The binder, an antibody Fv with a heavy chain (HC) and a light chain (LC), covers a patch of helices and loops on its target. One part of that patch is strongly basic, another is lined with small, greasy residues, and a few acidic residues sit near its edge. The target is an SDR family NAD(P)-dependent oxidoreductase from Gryllotalpicola, possibly a single domain of it.

Target sequence: MRVALVTGVTSRLRPGFAQARELGKQGYHVIIGSSERGSAELLSAELRAEGLSATPMRLDLGDTAGYTEIAAEVHRRFGRLDALVIEDGRHVKALRAALSPLLDAVPVA

Starting design, heavy then light chain: VH: EVQLQQSGAELVKPGASVKLSCTASGFTFTDYLMHWVKQRPEQGLEWIGRINPKDGDTKYDPKFQGKATITADTSSNSAYLQLSSLTSEDTAVYYCSRDDGFLGMDYWGQGTLVTVSA VL: DIQMTQSPSSLSASLGGKVTITCKASQDMNNWIAWYQHKPGKGPRLLIHYAKNLAPGIPSRFSGSGSGRDYSFSISNLEPEDIATYYCLQLGRSSTFGGGTKLEIK

Here is the predicted structure of the unmutated complex.
Amino acid sequence: MRVALVTGVTSRLRPGFAQARELGKQGYHVIIGSSERGSAELLSAELRAEGLSATPMRLDLGDTAGYTEIAAEVHRRFGRLDALVIEDGRHVKALRAALSPLLDAVPVA
Amino acid sequence: EVQLQQSGAELVKPGASVKLSCTASGFTFTDYLMHWVKQRPEQGLEWIGRINPKDGDTKYDPKFQGKATITADTSSNSAYLQLSSLTSEDTAVYYCSRDDGFLGMDYWGQGTLVTVSA
Amino acid sequence: DIQMTQSPSSLSASLGGKVTITCKASQDMNNWIAWYQHKPGKGPRLLIHYAKNLAPGIPSRFSGSGSGRDYSFSISNLEPEDIATYYCLQLGRSSTFGGGTKLEIK
């Protein structure tokens, strides 16, 4: 199953939540990344209630030392990453680098 | 205690197929990727591929595309490696392993010797 | 397709000595490299993960270093039980072993 990580999803009003829903409708398993575990859990549950495949993940884009643990968890659970949605350009290079062994040549949103 | 128990040695003829098994215990089978690795006599280790037991997703080294088929059965906590159209180049020990993500391939089966002989 | 170039293919060293083995990846691995020991009749043994981290139960005379595409593995205070073949492994969407290094103790 294709896997997408969507970051910065702290509320249903974030553009990332709509992008996550759209990716879910396209057949992706969507990882809902939020700096707050509670919002990730709530929003992933909303997508699952809609019949979509979704998992929460606490992800603080400002904590670049934590990116290794994020990559390890994506690796352990899925072994692949097919789309990466990052709303904040300041962290794109570092997070993409940490996830690079899991990425395919397939474009990300 | 994490254990991966592999099926016994196989002696097979060229052109035949063989199916090897790897039965997991001591962990939740669907939470980890399972890998298969080939070791030929006097040669190195080669990664064959892996499977996500939760959804059946597989990835193969291109060299094994069409040779190897990896499957999993969540009811028996087992991963399988099927090798088709066997040749002498398929004579090897085959290992299964669990992928922890952070540690990588941390637990391994004992290996299964496959001998292809006319 | 990721390639792992491991050097040397074999080496010989004295008890109590130190050896260093290298692996070069065809792309940046962001430290997703592991090192394994393999002895005949046994499954491979994880020694180092994430380029630099000792696996549980592994003595500190084993070490790993490197970043990007260039990684190294060392054994200090060589013991007779260190006679084995050693492999680097890249981890990700797919996996690739280095060609291996056969270590002999003279």

Everything said here about structure or binding was computed; none of it was measured.

In the starting model, the HC faced the basic part. HC Asp57 formed a salt bridge with target Arg80, while HC Arg50, Asn52 and Asp55 reached the target's backbone at Gly79, Arg77 and Met1. The LC covered the greasier part with Trp32 and Tyr50, and LC Arg93 sat among target Arg80, Asp82, Leu102 and Asp104. Each step below changed the best design so far, which at first was the starting design.

## Step 1: LC Trp32Lys

In this model, LC Trp32Lys appeared to leave the binder far worse at binding the target, so the starting design stood. Trp32, in CDR-L1, had lain against target Ala71, Ala72 and Pro101. With lysine the model found no placement it could trust, so the new contacts are unknown. A likely reason is that a charged, flexible chain suits this nonpolar pocket less well than a broad aromatic ring.

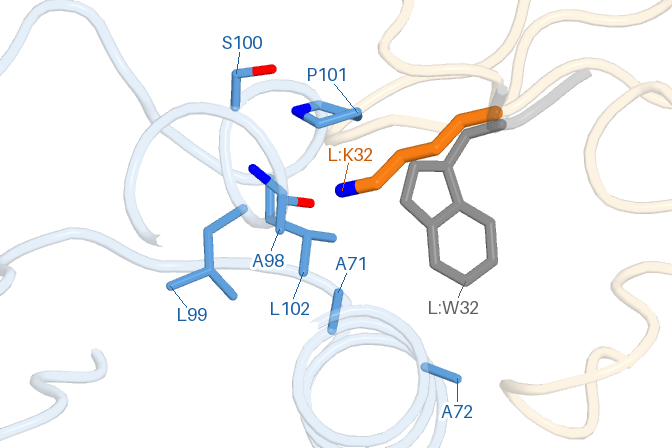
Close-up of LC Trp32Lys laid onto the earlier design's pose, with the old side chain gray, the new one orange and target residues including Ala71, Ala72 and Pro101 blue. Here and below, any dashes link polar atoms that lie close in one sampled model; the text counts only contacts that most of the models share.

## Step 2: HC Asp100Gln with LC Tyr50Lys

If the binder was given HC Asp100Gln and LC Tyr50Lys together, it was predicted to bind the target much worse, and neither was kept. HC Asp100, in CDR-H3, had only grazed target Arg76. LC Tyr50, in CDR-L2, had both hydrogen-bonded to and packed against target Thr68. The pair left no dependable pose. Lysine lacks tyrosine's aromatic ring, which may have mattered, but the two mutations cannot be separated.

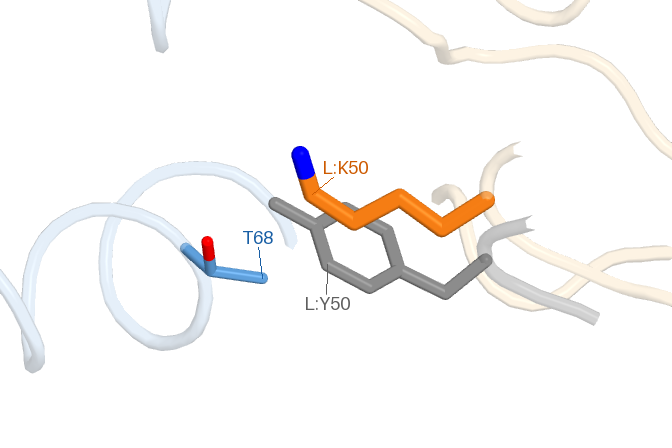
Close-up of LC Tyr50Lys beside target Thr68.

## Step 3: HC Arg50Met with HC Asp55Glu

Relative to the best design so far, HC Arg50Met plus HC Asp55Glu seemed to strongly disfavor complex formation in the model, and the start was retained. Both residues lie in CDR-H2, where their side chains had hydrogen-bonded to the target's backbone, Arg50 at Gly79 and Asp55 at Met1. The variant's position could not be modelled reliably. Methionine cannot replace arginine's hydrogen bond, while glutamate keeps the acid but is longer; either change could have contributed.

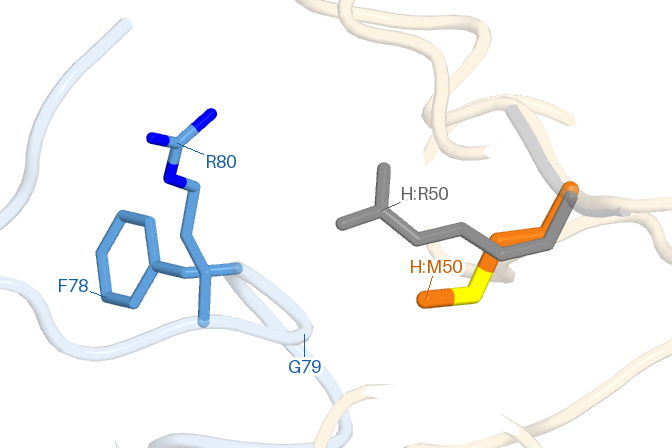
Close-up of HC Arg50Met laid onto the earlier design's pose, near target Phe78, Gly79 and Arg80.

## Step 4: HC Gly101Asp with LC Arg93Lys

So, the variant with HC Gly101Asp and LC Arg93Lys versus the best design so far: it was predicted to bind far more weakly, and the start remained in place. HC Gly101, in CDR-H3, had lightly touched target Ala72, His75 and Arg76. LC Arg93, in CDR-L3, had bridged to target Asp82, hydrogen-bonded to the backbone of Leu81 and Leu102, and packed on Arg80, Leu102 and Asp104. No trustworthy pose emerged. Lysine keeps the positive charge but has fewer hydrogen-bonding groups, a possible cost here alongside the new aspartate.

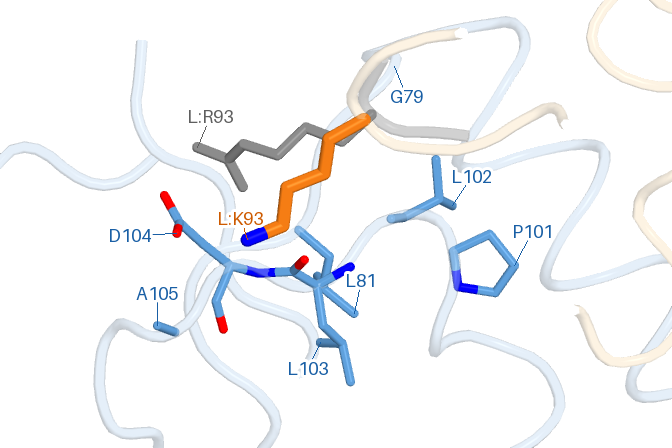
Close-up of LC Arg93Lys laid onto the earlier design's pose, among target residues including Leu81, Pro101, Leu102 and Asp104.

## Step 5: HC Leu33Arg with HC Asn52Arg

Consider HC Leu33Arg with HC Asn52Arg, which was predicted to worsen binding greatly; neither went forward. Leu33, in CDR-H1, had made light contact with target His75, Arg76, Phe78 and Gly79. Asn52, in CDR-H2, had hydrogen-bonded to the backbone of Arg77. The model lost any clear pose. Two extra positive charges beside target Arg76 and Arg77 would be expected to repel, although the share due to each mutation is unknown.

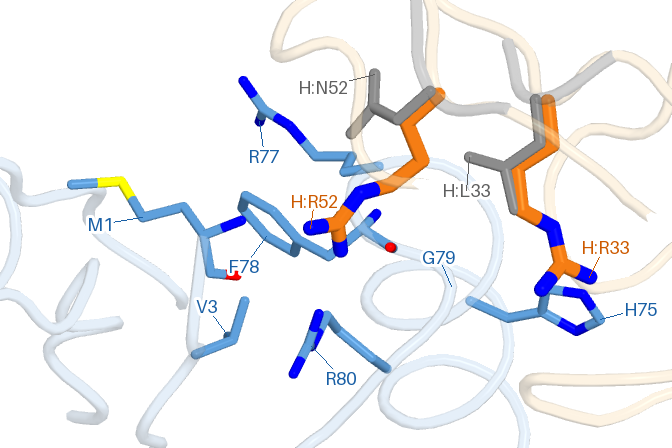
Close-up of HC Leu33Arg and HC Asn52Arg laid onto the earlier design's pose, near target residues including His75, Arg77 and Phe78.

## Step 6: HC Asn52Gln

In this model, HC Asn52Gln on its own appeared to leave the binder far worse at binding the target, and asparagine stayed. The glutamine only grazed target Arg77, and the hydrogen bond to that residue's backbone was gone. The whole pose moved, and LC Arg93 lost its hydrogen bonds to the backbone of Leu81 and Leu102. Glutamine carries the same amide on a longer chain, so the extra length was probably what did not fit.

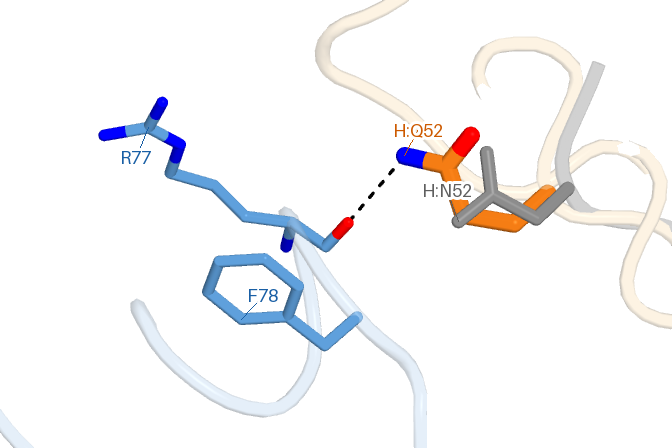
Close-up of HC Asn52Gln beside target Arg77 and Phe78.

## Step 7: HC Asp55Lys

When the binder was given HC Asp55Lys alone, it was expected to bind the target much worse, so aspartate was kept. Asp55 had hydrogen-bonded to the backbone of target Met1, and with lysine no pose could be relied on. The swap turned a negative side chain into a positive one, which probably could not take over the aspartate's role.

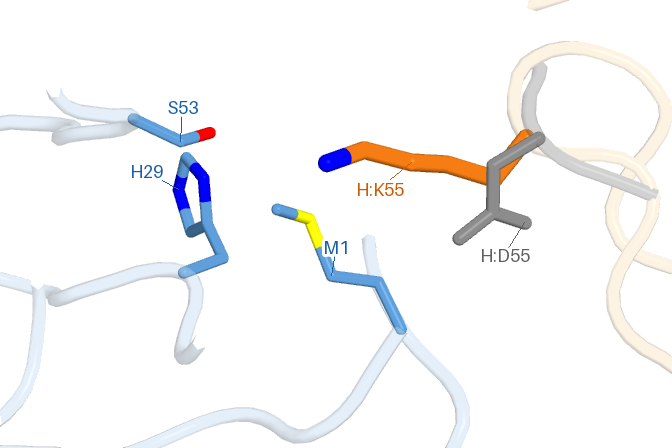
Close-up of HC Asp55Lys laid onto the earlier design's pose, near target Met1, His29 and Ser53.

## Step 8: HC Asp100Ile with HC Gly101Ser

Relative to the best design so far, HC Asp100Ile plus HC Gly101Ser seemed to disfavor complex formation heavily in the model, and the start carried on. These CDR-H3 neighbors had made only light contacts, Asp100 with target Arg76 and Gly101 with Ala72, His75 and Arg76. The variant had no dependable pose. Isoleucine removes a negative charge near an arginine, and serine adds bulk where there was none; the contacts do not show which mattered.

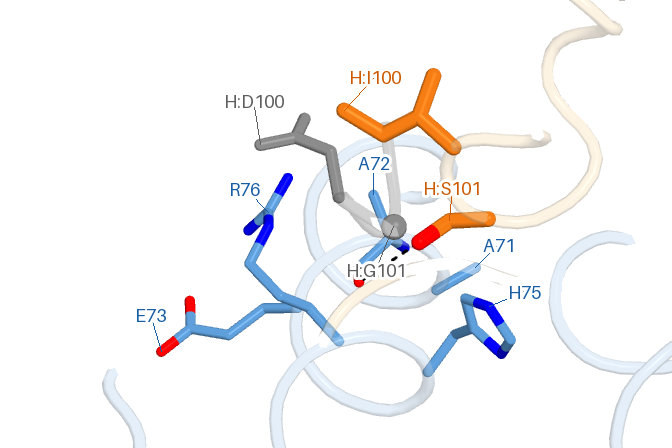
Close-up of HC Asp100Ile and HC Gly101Ser, near target Ala71, Ala72, Glu73, His75 and Arg76.

## Step 9: HC Arg50Tyr with HC Asp55Leu

So, the variant with HC Arg50Tyr and HC Asp55Leu versus the best design so far: it was predicted to bind far more weakly, and both original residues stayed. The hydrogen bonds at stake were again those to the backbone of target Gly79 and Met1, and again the model gave no firm placement. Leucine cannot form a side-chain hydrogen bond, which may explain part of the loss, but the effect of tyrosine was not isolated.

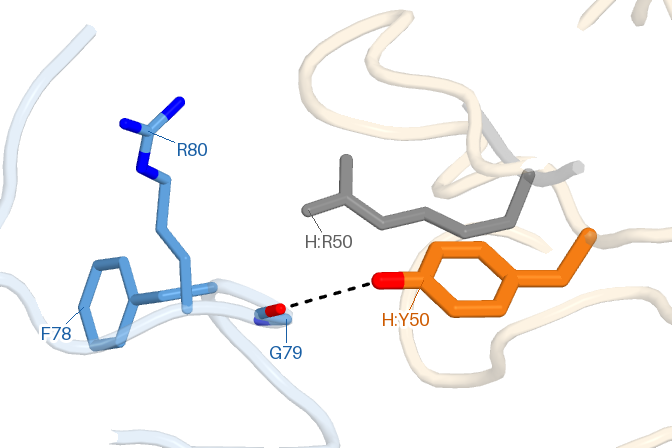
Close-up of HC Arg50Tyr near target Phe78, Gly79 and Arg80.

## Step 10: HC Asp99Asn

Consider HC Asp99Asn, which was predicted to improve binding; it became the best design so far and was carried into every later step. Asp99, in CDR-H3, had hydrogen-bonded to and packed against target His75. Asparagine, similar in size but uncharged, only skimmed His75 and Arg76, and HC Arg50 lost its hydrogen bond to the backbone of Gly79. These contacts became fewer, so they do not explain the gain.

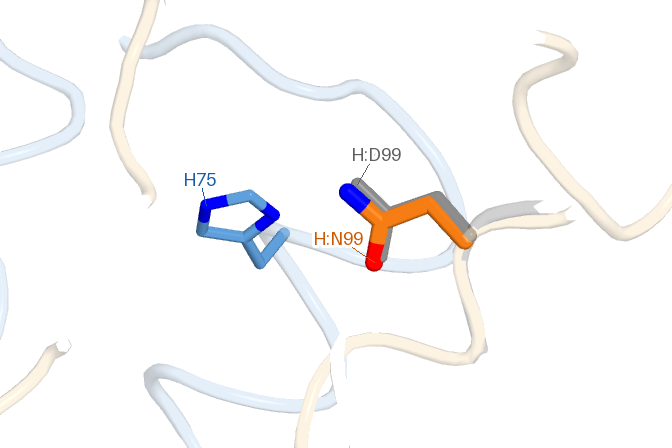
Close-up of HC Asp99Asn beside target His75.

## Step 11: HC Gly101Ser with LC Arg93Pro

In this model, HC Gly101Ser and LC Arg93Pro together appeared to leave the binder far worse at binding the target, so the Asn99 design stood. In that design LC Arg93 formed salt bridges with both target Asp82 and Asp104. Proline has no charge with which to replace them, a probable cost, and no reliable pose was found. The serine, which came along with it, cannot be judged separately.

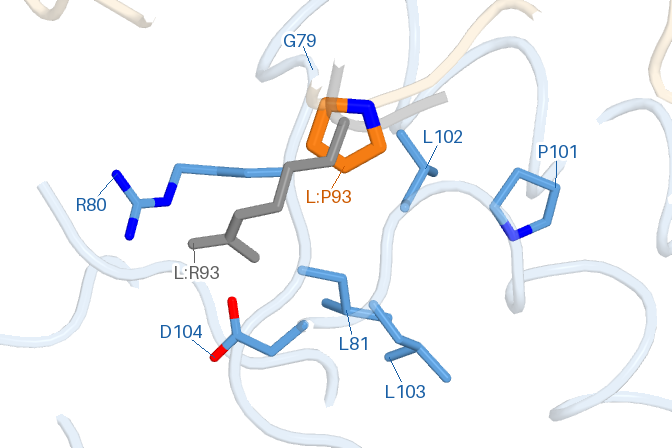
Close-up of LC Arg93Pro laid onto the earlier design's pose, among target residues including Arg80, Asp82's neighbor Leu81, Leu102 and Asp104.

## Step 12: HC Leu33Ser

If the binder was given HC Leu33Ser, it was predicted to bind the target much worse, and leucine was retained. In the best design so far, Leu33 packed against target Phe78. With serine, the pose could no longer be modelled with confidence. Serine is smaller and polar, so it probably could not fill the same greasy contact.

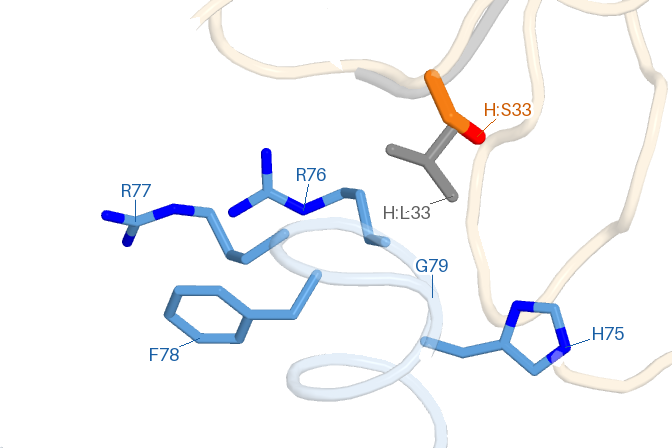
Close-up of HC Leu33Ser laid onto the earlier design's pose, near target residues including His75, Phe78 and Gly79.

## Step 13: LC Tyr50Asn with LC Arg93Lys

Relative to the best design so far, LC Tyr50Asn plus LC Arg93Lys seemed to disfavor complex formation in the model, and neither was kept. This time the pose could be read. Asn50 merely brushed target Thr68. Lys93 kept its backbone-to-backbone hydrogen bond with Pro101, its packing on Leu102 and Asp104, and its salt bridge with Asp104, but lost the bridge to Asp82 and the hydrogen bonds to the backbone of Leu81 and Leu102. Lysine's simpler charged group probably could not serve all of arginine's partners, though the asparagine may share the blame.

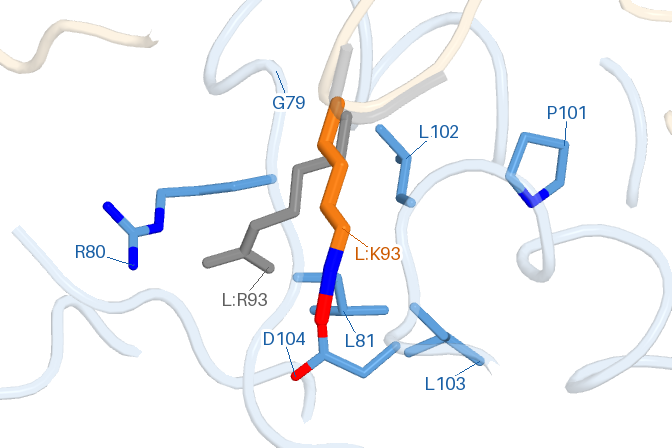
Close-up of LC Arg93Lys among target residues including Arg80, Leu81, Asp82's neighbors and Asp104.

## Step 14: HC Gly101Ile with LC Asn30Trp

So, the variant with HC Gly101Ile and LC Asn30Trp versus the best design so far: it was predicted to bind far more weakly, and both were dropped. LC Asn30, in CDR-L1, had hydrogen-bonded to the backbone of target Ala97, while HC Gly101 had made its usual light contacts. No believable pose came out. Both replacements are much bulkier, so crowding is a fair guess, with no way to divide it between them.

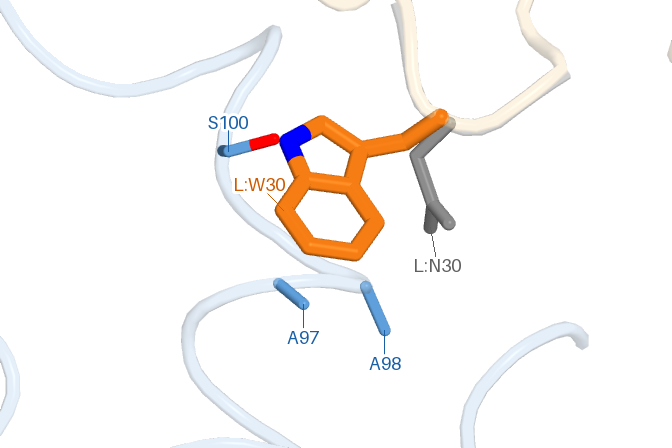
Close-up of LC Asn30Trp laid onto the earlier design's pose, near target Ala97, Ala98 and Ser100.

## Step 15: HC Met105Leu with LC Met29Arg

Consider HC Met105Leu with LC Met29Arg, which together were predicted to improve binding; both were carried forward. HC position 105, in CDR-H3, had no lasting contact with the target before or after. LC position 29, in CDR-L1, lightly touched target Pro101 in both versions. The contacts therefore do not explain the gain, and it cannot be assigned to either mutation.

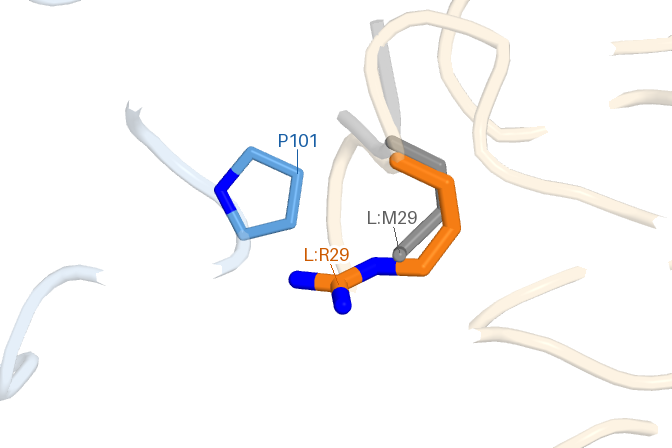
Close-up of LC Met29Arg beside target Pro101.

## The final design

The overall best design carried HC Asp99Asn, HC Met105Leu and LC Met29Arg, and was predicted to bind far better than the start.

Final design, heavy then light chain: VH: EVQLQQSGAELVKPGASVKLSCTASGFTFTDYLMHWVKQRPEQGLEWIGRINPKDGDTKYDPKFQGKATITADTSSNSAYLQLSSLTSEDTAVYYCSRNDGFLGLDYWGQGTLVTVSA VL: DIQMTQSPSSLSASLGGKVTITCKASQDRNNWIAWYQHKPGKGPRLLIHYAKNLAPGIPSRFSGSGSGRDYSFSISNLEPEDIATYYCLQLGRSSTFGGGTKLEIK

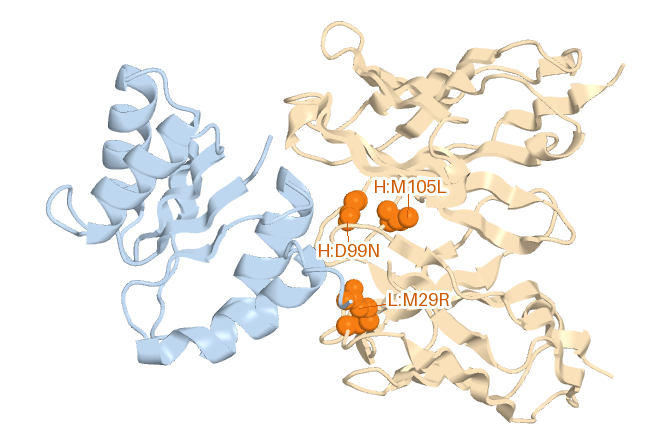
The whole final complex, with the target pale blue, the binder pale orange and the side chains that differ from the start shown as orange spheres.

## What this target wants from a binder

The predictions favor keeping HC Asn52 and HC Asp55, whose side chains hydrogen-bond to the backbone of target Arg77 and Met1. Single mutations support both: a longer amide failed at 52 and a positive charge failed at 55. HC Leu33 should stay greasy to meet Phe78, since serine alone was costly. HC Asp57, never tested, pairs with Arg80 and is worth preserving.

On the LC, the predictions favor a broad aromatic at 32 against Ala71, Ala72 and Pro101. They also point to tyrosine at 50 for Thr68 and arginine at 93 for the acidic edge, though changes at those two were only tried alongside others. The same doubt covers LC Asn30, HC Arg50, HC Asp100 and HC Gly101. Every replacement tried at Gly101 lost, always with a partner, so leaving it small is the cautious choice.

HC position 99 favored a neutral asparagine over aspartate, even with fewer contacts to His75. The benefit of HC Leu105 and LC Arg29 was seen only as a pair. Above all, the predictions advise against adding positive charge to the HC surface facing Arg76, Arg77 and Arg80, or putting lysine in the LC's nonpolar pocket.